The target was an anti-sigma factor antagonist from Bacillota.

Target sequence: MAELKINVPENFSVEEADAFRQEINGMFDGGEKQFLFDFSRCVFIDSTGLGVLVGIHKKCVKLGGTLKLKSISSQVMRVFELTRLDKVFDIQA

Starting nanobody, numbered sequentially along the chain: QVQLVESGGGSVQPGESLRLSCQASGRMFGLLTMAWYRQAPGKQRELVARITSGGNAKYGDSAWGRFTISRDNTRNTVYLQMTSLNVEDTAVYYCNGKISPLVINPDKREYWGRGTQVTVSS

Predicted structure:
Amino acid sequence: MAELKINVPENFSVEEADAFRQEINGMFDGGEKQFLFDFSRCVFIDSTGLGVLVGIHKKCVKLGGTLKLKSISSQVMRVFELTRLDKVFDIQA
Amino acid sequence: QVQLVESGGGSVQPGESLRLSCQASGRMFGLLTMAWYRQAPGKQRELVARITSGGNAKYGDSAWGRFTISRDNTRNTVYLQMTSLNVEDTAVYYCNGKISPLVINPDKREYWGRGTQVTVSS
């Protein structure tokens, strides 16, 4: 199956991160397991948003699917680097 | 493609309850924000309730407090539990599905069922 392309929220934190998590879980329940997350709109991420991404990554692995990330700004990438999550995720050029 | 098929409509007396179901064909149900709309004779179609794939529900003014929308993404089904029905609730109820705005460039964004009649009368 082709991967599902998803826009990540502009502010990937707190309530927006939780709403995003819930909607992706609905897609998992519906049988989706291969995702490409587009960060082109994302200007901010915090620990809540990072935790959501880690949870989604783990679920993709469990289901035999994939999670790829793309279009991450330098500002957001620095957060990934500080937490070493840049080594965990499949980040596209 | 997705087909939406409503069921559970019928005739009831004021004060009674009714549960509507909408079954979706295909694998796209988890991508859909599901909704119930209704249209009484001579009136415009109005939103009754909607629910995101993640389970966040919103209600129209006429439904708030009396109706509950829910969904089961593993069974491709959305429900509308209607309680305390009155004559003004008489309408054709339509199942609607819109692709989540999170999804980039979907082939088709919106789907409609054919509707199920709900009649409330003494």

All structures and effects described here were computed, and none rests on a binding measurement.

## Trial 1: Ser53Asp

In the Ser53Asp variant, predicted recognition of the target was much poorer than in the starting design. The binder's Ser53, in CDR2, had only grazed Gln22, Glu23, Gly26 and Met27 on a target helix. With aspartate there, the complex could not be modelled reliably. A negative charge may have been unwelcome so close to Glu23.

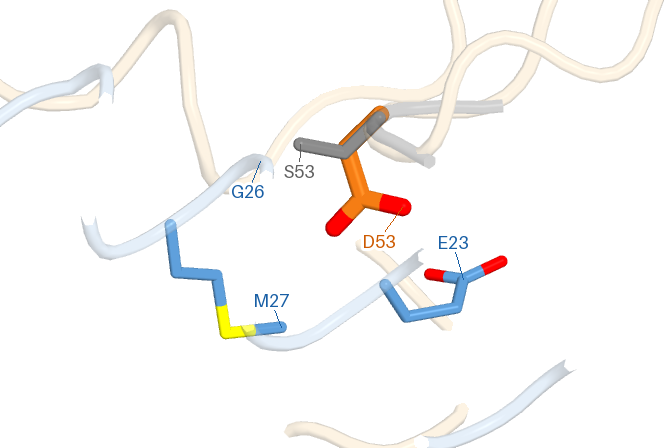
Ser53Asp beside the target's Glu23, Gly26 and Met27, with the old side chain in gray, the new one in orange and target residues in blue. Throughout, dashed lines are the polar contacts of just the one model drawn; the description keeps to bonds found in a majority of the models.

## Trial 2: Ser100Ala

For Ser100Ala, the model expected binding to rise. This CDR3 serine had formed a hydrogen bond with the target's Glu23, which alanine merely brushed. Nearby, the binder's Leu102 moved off the target's Phe20 and settled against Ile6 and Met27. This hydrophobic repacking may have outweighed the lost bond. The variant became the best design so far, and Ala100 was carried forward.

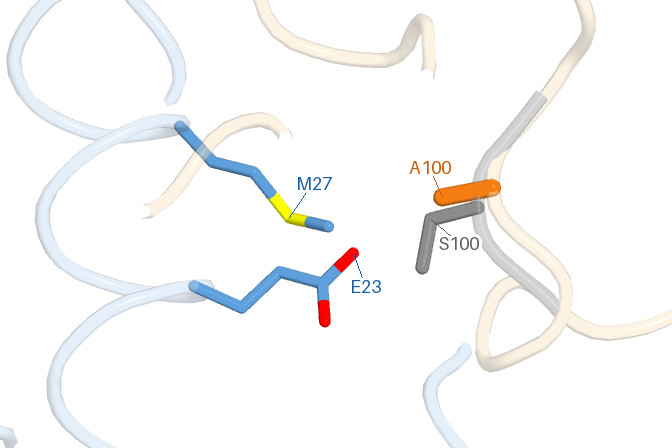
Ser100Ala with the target's Glu23 and Met27.

## Trial 3: Leu102Gln

Once Leu102Gln was made, the predicted interaction with the target was severely undermined. In CDR3, leucine had rested against the target's Ile6, Glu23 and Met27 while its main chain hydrogen-bonded to that of Asn7. Glutamine kept the Ile6 contact and the main-chain bond but lost the rest.

The binder's Arg27 gained a salt bridge to the target's Glu32, and its Thr52 and Gly54 gained hydrogen bonds to Glu23. These apparently could not replace leucine's nonpolar fit between strand and helix.

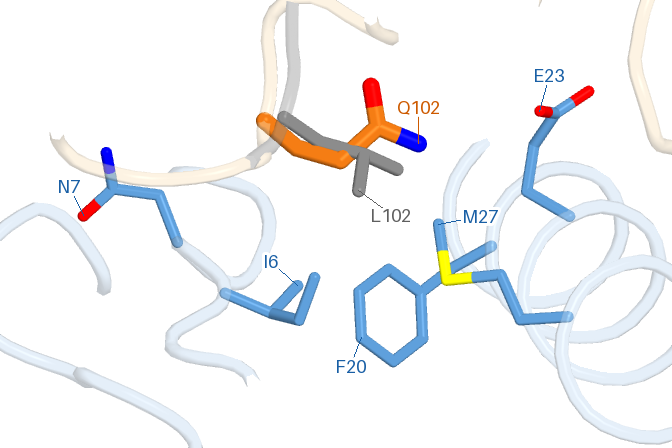
Leu102Gln among the target's Ile6, Asn7, Phe20, Glu23 and Met27.

## Trial 4: Val103Trp

Given Val103Trp, the variant was expected to fall far short of the best design so far in binding the target. This CDR3 valine had lain in light contact with the target's Leu4, Lys5, Ile6 and Met27. The tryptophan variant yielded no dependable binding arrangement. Its large ring may have crowded the stretch where CDR3 paired with the target's strand.

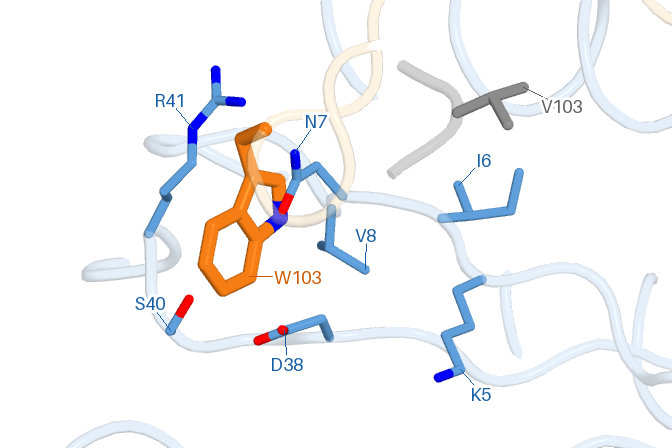
Val103Trp, laid onto the earlier design's pose, near the target's Lys5, Ile6, Asn7, Val8, Asp38, Ser40 and Arg41.

## Trial 5: Gly54Val

Against the target, the Gly54Val form was predicted to perform much worse than the best design so far. The CDR2 glycine had just reached the target's Gln22 and Glu23, and the valine variant could not be placed with confidence. A branched side chain may have lacked room or restricted a loop shape that glycine allowed.

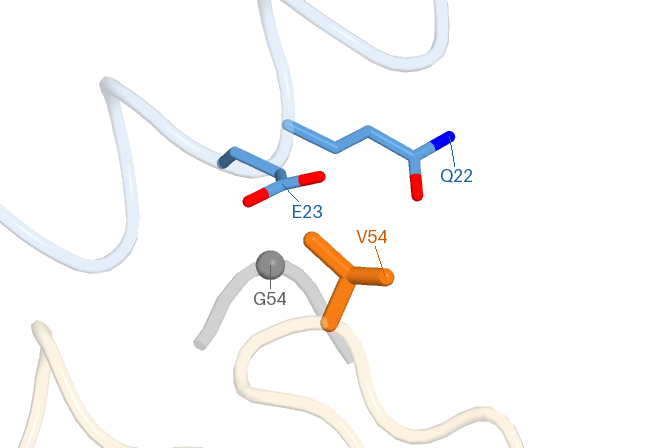
Gly54Val next to the target's Gln22 and Glu23.

## Trial 6: Ser53Phe

For the Ser53Phe variant, the computed strength of binding shrank sharply. Serine had sat lightly against the target's Glu23, Gly26 and Met27, whereas phenylalanine left the binder's position uncertain. Since this swap added no charge, the likelier difficulty was fitting an aromatic ring so close to the helix.

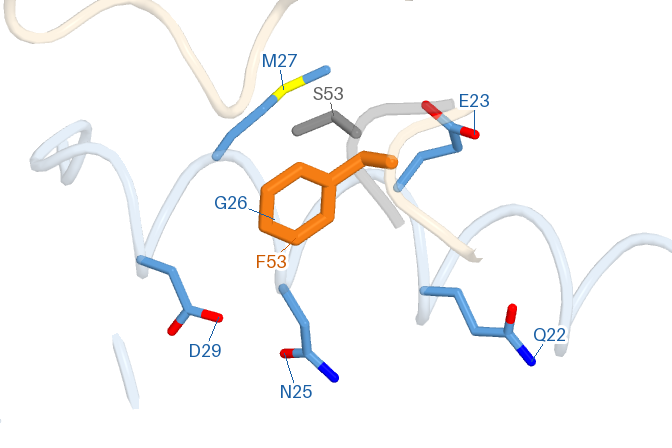
Ser53Phe beside the target's Gln22, Glu23, Asn25, Gly26, Met27 and Asp29.

## Trial 7: Leu102Lys

In the Leu102Lys variant, modelled recognition of the target was far poorer. Lysine kept leucine's contacts with the target's Ile6, Asn7 and Glu23, reached Phe20 and formed a salt bridge with Glu23, but it lost Met27. Elsewhere, the binder's Ser53 bonded to the Glu23 backbone and its Val103 leaned on Ile6. The cost of placing a charge among hydrophobic residues probably exceeded these gains.

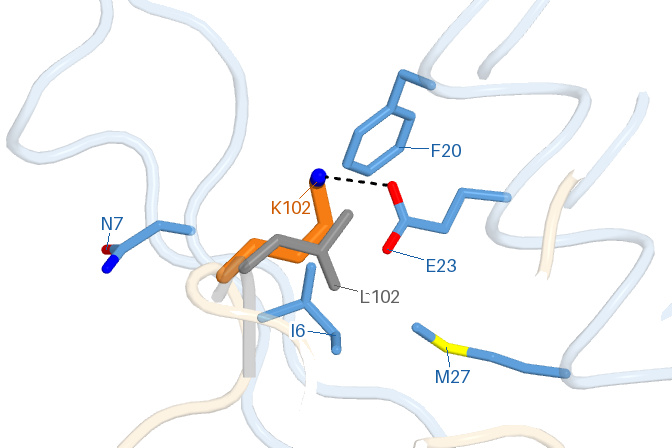
Leu102Lys among the target's Ile6, Asn7, Phe20, Glu23 and Met27.

## Trial 8: Leu102Arg

For Leu102Arg, the model expected binding to fall. Arginine lay along the target's Ile6, Pro9, Phe20 and Glu23 and made a salt bridge with Glu23. It retained the main-chain bond to Asn7 and added a further bond to that residue's backbone, while the binder's Arg27 paired with the target's Glu32.

These additions may explain why the predicted loss was milder than with lysine. Leucine's contact with Met27 was again missing, however.

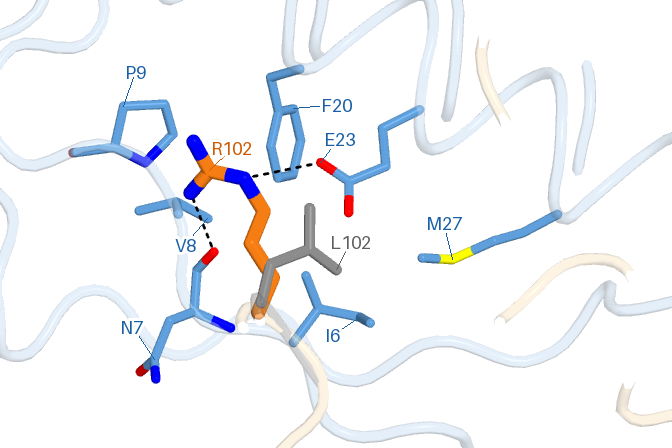
Leu102Arg with the target's Ile6, Asn7, Val8, Pro9, Phe20, Glu23 and Met27.

## Trial 9: Leu31His

Once Leu31His was made, the modelled interaction with the target was greatly weakened. This CDR1 leucine had fitted against the target's Leu4, Met27 and Glu32. Histidine still touched Leu4 and Glu32 and gained a hydrogen bond to the latter, but it no longer met Met27. As at position 102, a polar bond seemed a poor exchange for hydrophobic contact with the methionine.

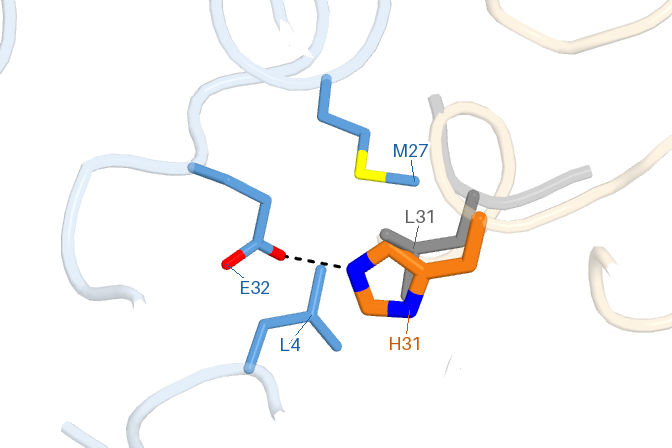
Leu31His with the target's Leu4, Met27 and Glu32.

## Trial 10: Gly54Thr

Given Gly54Thr, the variant was expected to bind the target far less well than the best design so far. Glycine's faint contact with the target's Gln22 and Glu23 gave way to an unreliable model of the complex. Threonine resembles valine in shape but carries a hydroxyl, so the shared result suggested a problem of space or backbone geometry more than of polarity.

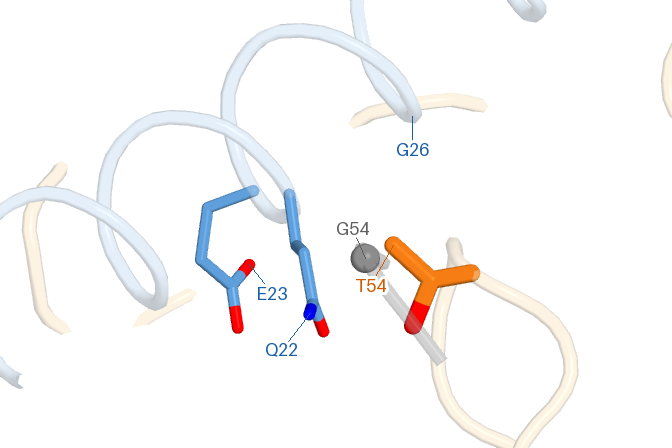
Gly54Thr near the target's Gln22, Glu23 and Gly26.

## Trial 11: Leu102Tyr

Against the target, the Leu102Tyr form was predicted to perform worse than the best design so far. Tyrosine kept the main-chain bond to the target's Asn7 and the contact with Glu23, but it gave up both Ile6 and Met27. The binder's Thr52 gained a hydrogen bond to Glu23. The flat ring apparently could not sit where branched leucine had, which suggested that shape mattered alongside hydrophobicity.

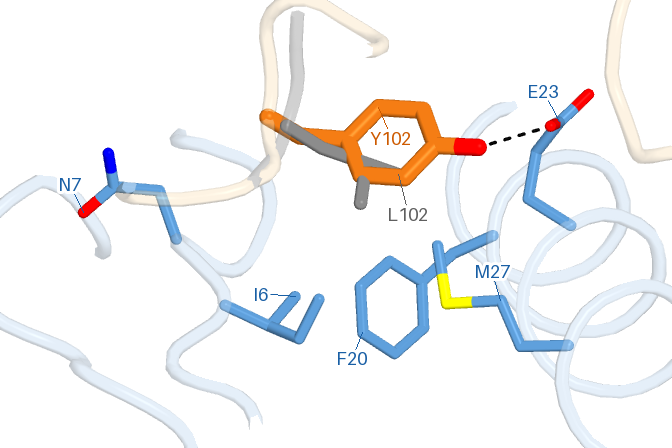
Leu102Tyr among the target's Ile6, Asn7, Phe20, Glu23 and Met27.

## Trial 12: Gly54Asp

For the Gly54Asp variant, the predicted strength of binding dropped steeply. Where glycine had skimmed the target's Gln22 and Glu23, aspartate produced no trustworthy placement. Repulsion from Glu23 may have contributed, but uncharged valine and threonine had fared similarly. The simpler inference was that this position was best without a side chain.

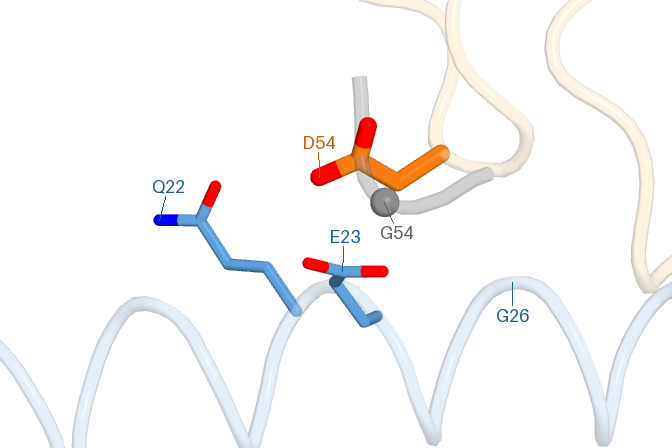
Gly54Asp near the target's Gln22, Glu23 and Gly26.

## Trial 13: Gly30Tyr

In the Gly30Tyr variant, computed recognition of the target was much poorer. The binder's Gly30, in CDR1, had lightly touched the target's Gly26, Met27 and Gly30. Tyrosine pressed against the target's Gly30 and Glu32, but other contacts disappeared. The binder's Leu31 left Glu32, and its framework residue Asn73 lost both a hydrogen bond to the Gly26 backbone and contact with Asp29. The ring may have wedged the binder away from the end of the helix.

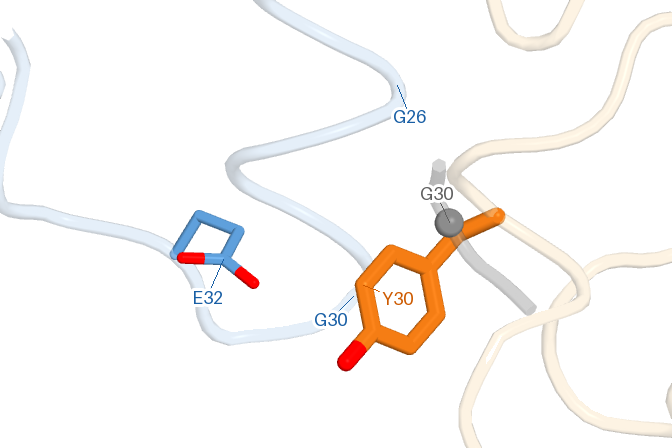
The binder's Gly30Tyr swap beside the target's Gly26, Gly30 and Glu32.

## Trial 14: Thr52Asp

For Thr52Asp, the model expected binding to hold about level. This CDR2 threonine had made only glancing contact with the target's Glu23. Aspartate sat more closely against it, bringing like charges together. Meanwhile, the binder's Ser53 bonded to the Glu23 backbone and its Asn56 to the target's Gln22, possibly offsetting the repulsion. The swap was not kept.

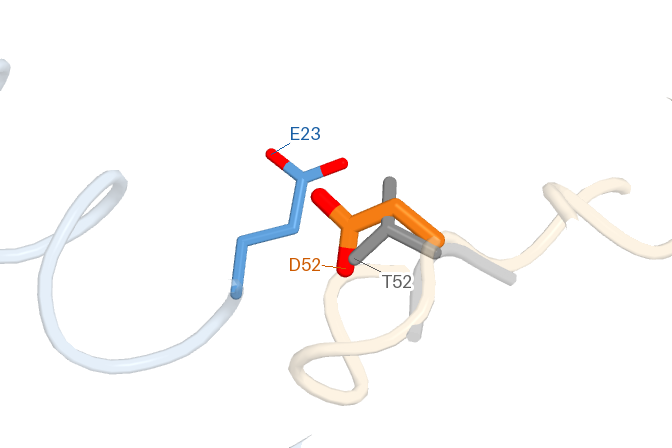
Thr52Asp next to the target's Glu23.

## Trial 15: Gly30Phe

Once Gly30Phe was made, the predicted interaction with the target was badly undermined. The binder's glycine had grazed the target's Gly26, Met27 and Gly30, and with phenylalanine no credible complex emerged. Because phenylalanine lacks tyrosine's hydroxyl, the bulk of the ring was the probable obstacle in both variants.

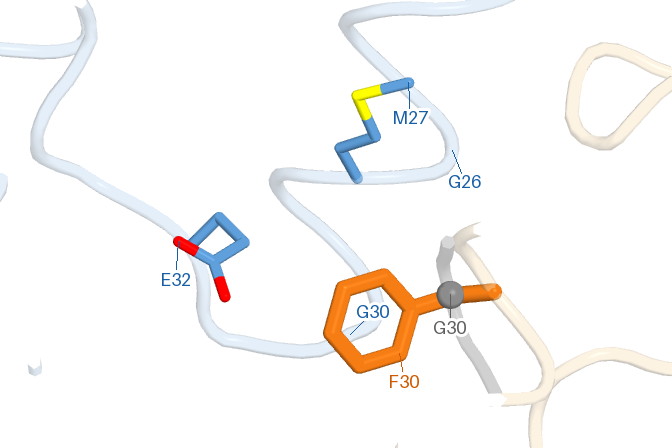
The binder's Gly30Phe swap beside the target's Gly26, Met27, Gly30 and Glu32.

## Trial 16: Gly30Met

Given Gly30Met, the variant was expected to fall well below the best design so far in binding the target. Methionine replaced the binder's light contact with the target's Gly26, Met27 and Gly30, and the model settled on no convincing orientation. Even a flexible side chain seemed too large for this spot when it was this long.

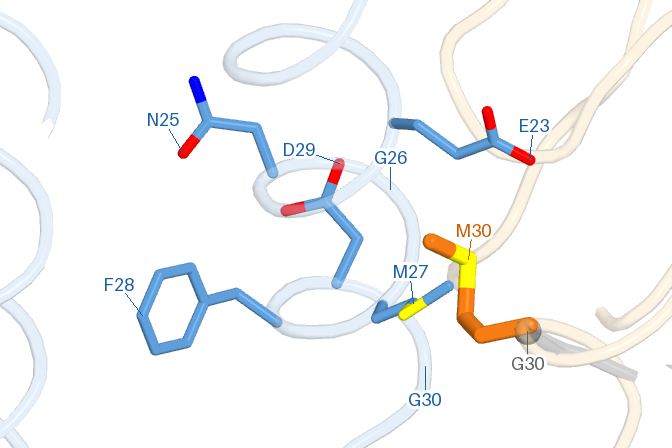
The binder's Gly30Met swap, laid onto the earlier design's pose, near the target's Glu23, Asn25, Gly26, Met27, Phe28, Asp29 and Gly30.

## Trial 17: Gly30Ser

Against the target, the Gly30Ser form was predicted to perform better than the best design so far. Serine preserved glycine's light contacts with the target's Gly26, Met27 and Gly30 and also brushed Glu32. So small a change in contacts did not clearly explain the gain, although serine may have filled a narrow gap or steadied CDR1. The variant became the best design so far, carrying both Ser30 and Ala100.

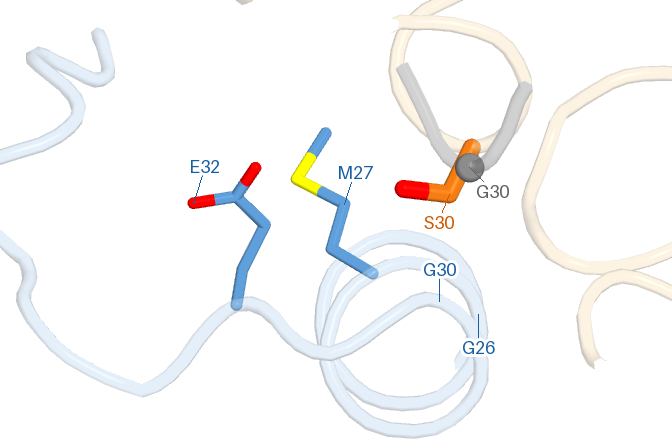
The binder's Gly30Ser swap beside the target's Gly26, Met27, Gly30 and Glu32.

## Trial 18: Ser53Lys

For the Ser53Lys variant, the modelled strength of binding shrank greatly. Serine had just touched the target's Glu23, Gly26 and Met27, and the lysine variant had no well-defined position on the target. A charge complementary to Glu23 thus fared as poorly as aspartate had. Together with the phenylalanine result, this suggested a confined site unsuited to charge or bulk.

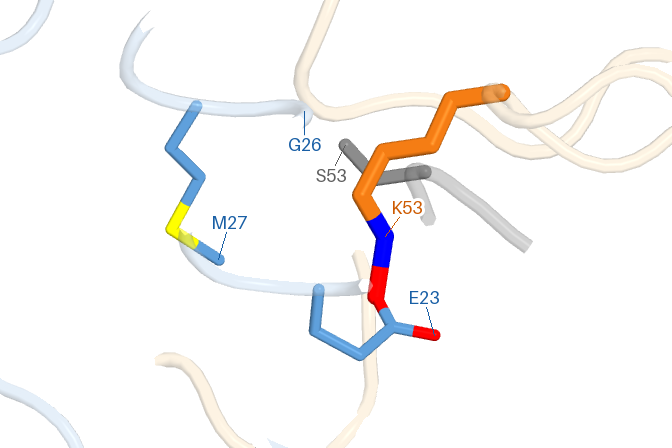
Ser53Lys beside the target's Glu23, Gly26 and Met27.

## Trial 19: Ser53Val

In the Ser53Val variant, predicted recognition of the target was intact, at about the level of the best design so far. Valine turned serine's light touches into firmer packing against the target's Glu23, Gly26 and Met27, and its backbone hydrogen-bonded to Glu23. The binder's Ser30 also drew closer to the target's Gly30. A compact, uncharged residue evidently fitted, but the added contacts brought no clear advantage, and Ser53 was retained.

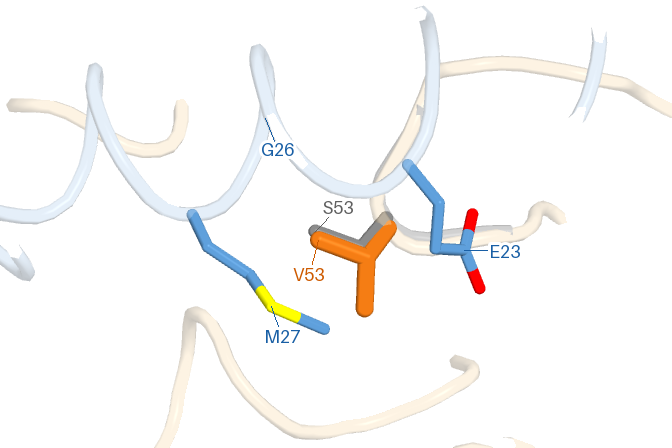
Ser53Val beside the target's Glu23, Gly26 and Met27.

## The resulting design

The best design overall combined Ser100Ala with Gly30Ser. It was predicted to bind far better than the starting nanobody, and its interface was modelled with confidence.

Final sequence: QVQLVESGGGSVQPGESLRLSCQASGRMFSLLTMAWYRQAPGKQRELVARITSGGNAKYGDSAWGRFTISRDNTRNTVYLQMTSLNVEDTAVYYCNGKIAPLVINPDKREYWGRGTQVTVSS

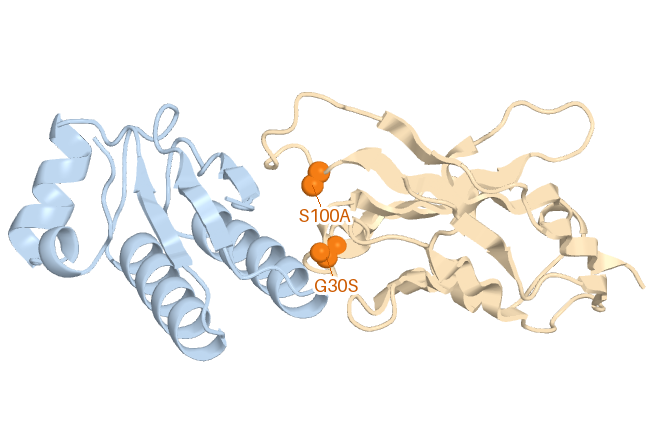
The whole final complex, with the target in pale blue, the binder in pale orange and the side chains that differ from the start as orange spheres.

## What the predictions favored

In the final model, CDR3 paired with a target strand through main-chain hydrogen bonds from Leu102 to Asn7 and from Ile104 to Lys5. Ile104 also lay against the target's Lys5, Ile6, Asn7 and Asp38. Along the helix, the binder's Thr52 and the backbone of its Gly54 bonded to Glu23. The framework contributed too, with Asn73 bonding to the target's Gly26 backbone and both Asn73 and Thr74 resting on Asp29. Binder positions 73, 74 and 104 were never varied, so their preferences remained untested.

The predictions favored leucine at binder positions 31 and 102, both in contact with the target's Met27. Leu31 also covered Leu4 and Glu32, while Leu102 covered Ile6, Phe20 and Glu23. Every replacement tried at either position lost the Met27 contact and lowered predicted binding, even when it added a hydrogen bond or salt bridge.

Around these leucines, the predictions favored small side chains on the binder: serine at 30, serine or valine at 53, glycine at 54 and alanine at 100. Position 52 tolerated aspartate without benefit, and valine was preferred to tryptophan at 103. The changes to avoid were long or aromatic residues at 30, charge or bulk at 53, an added side chain at 54, and polar contacts gained at the expense of hydrophobic packing on the target's Met27.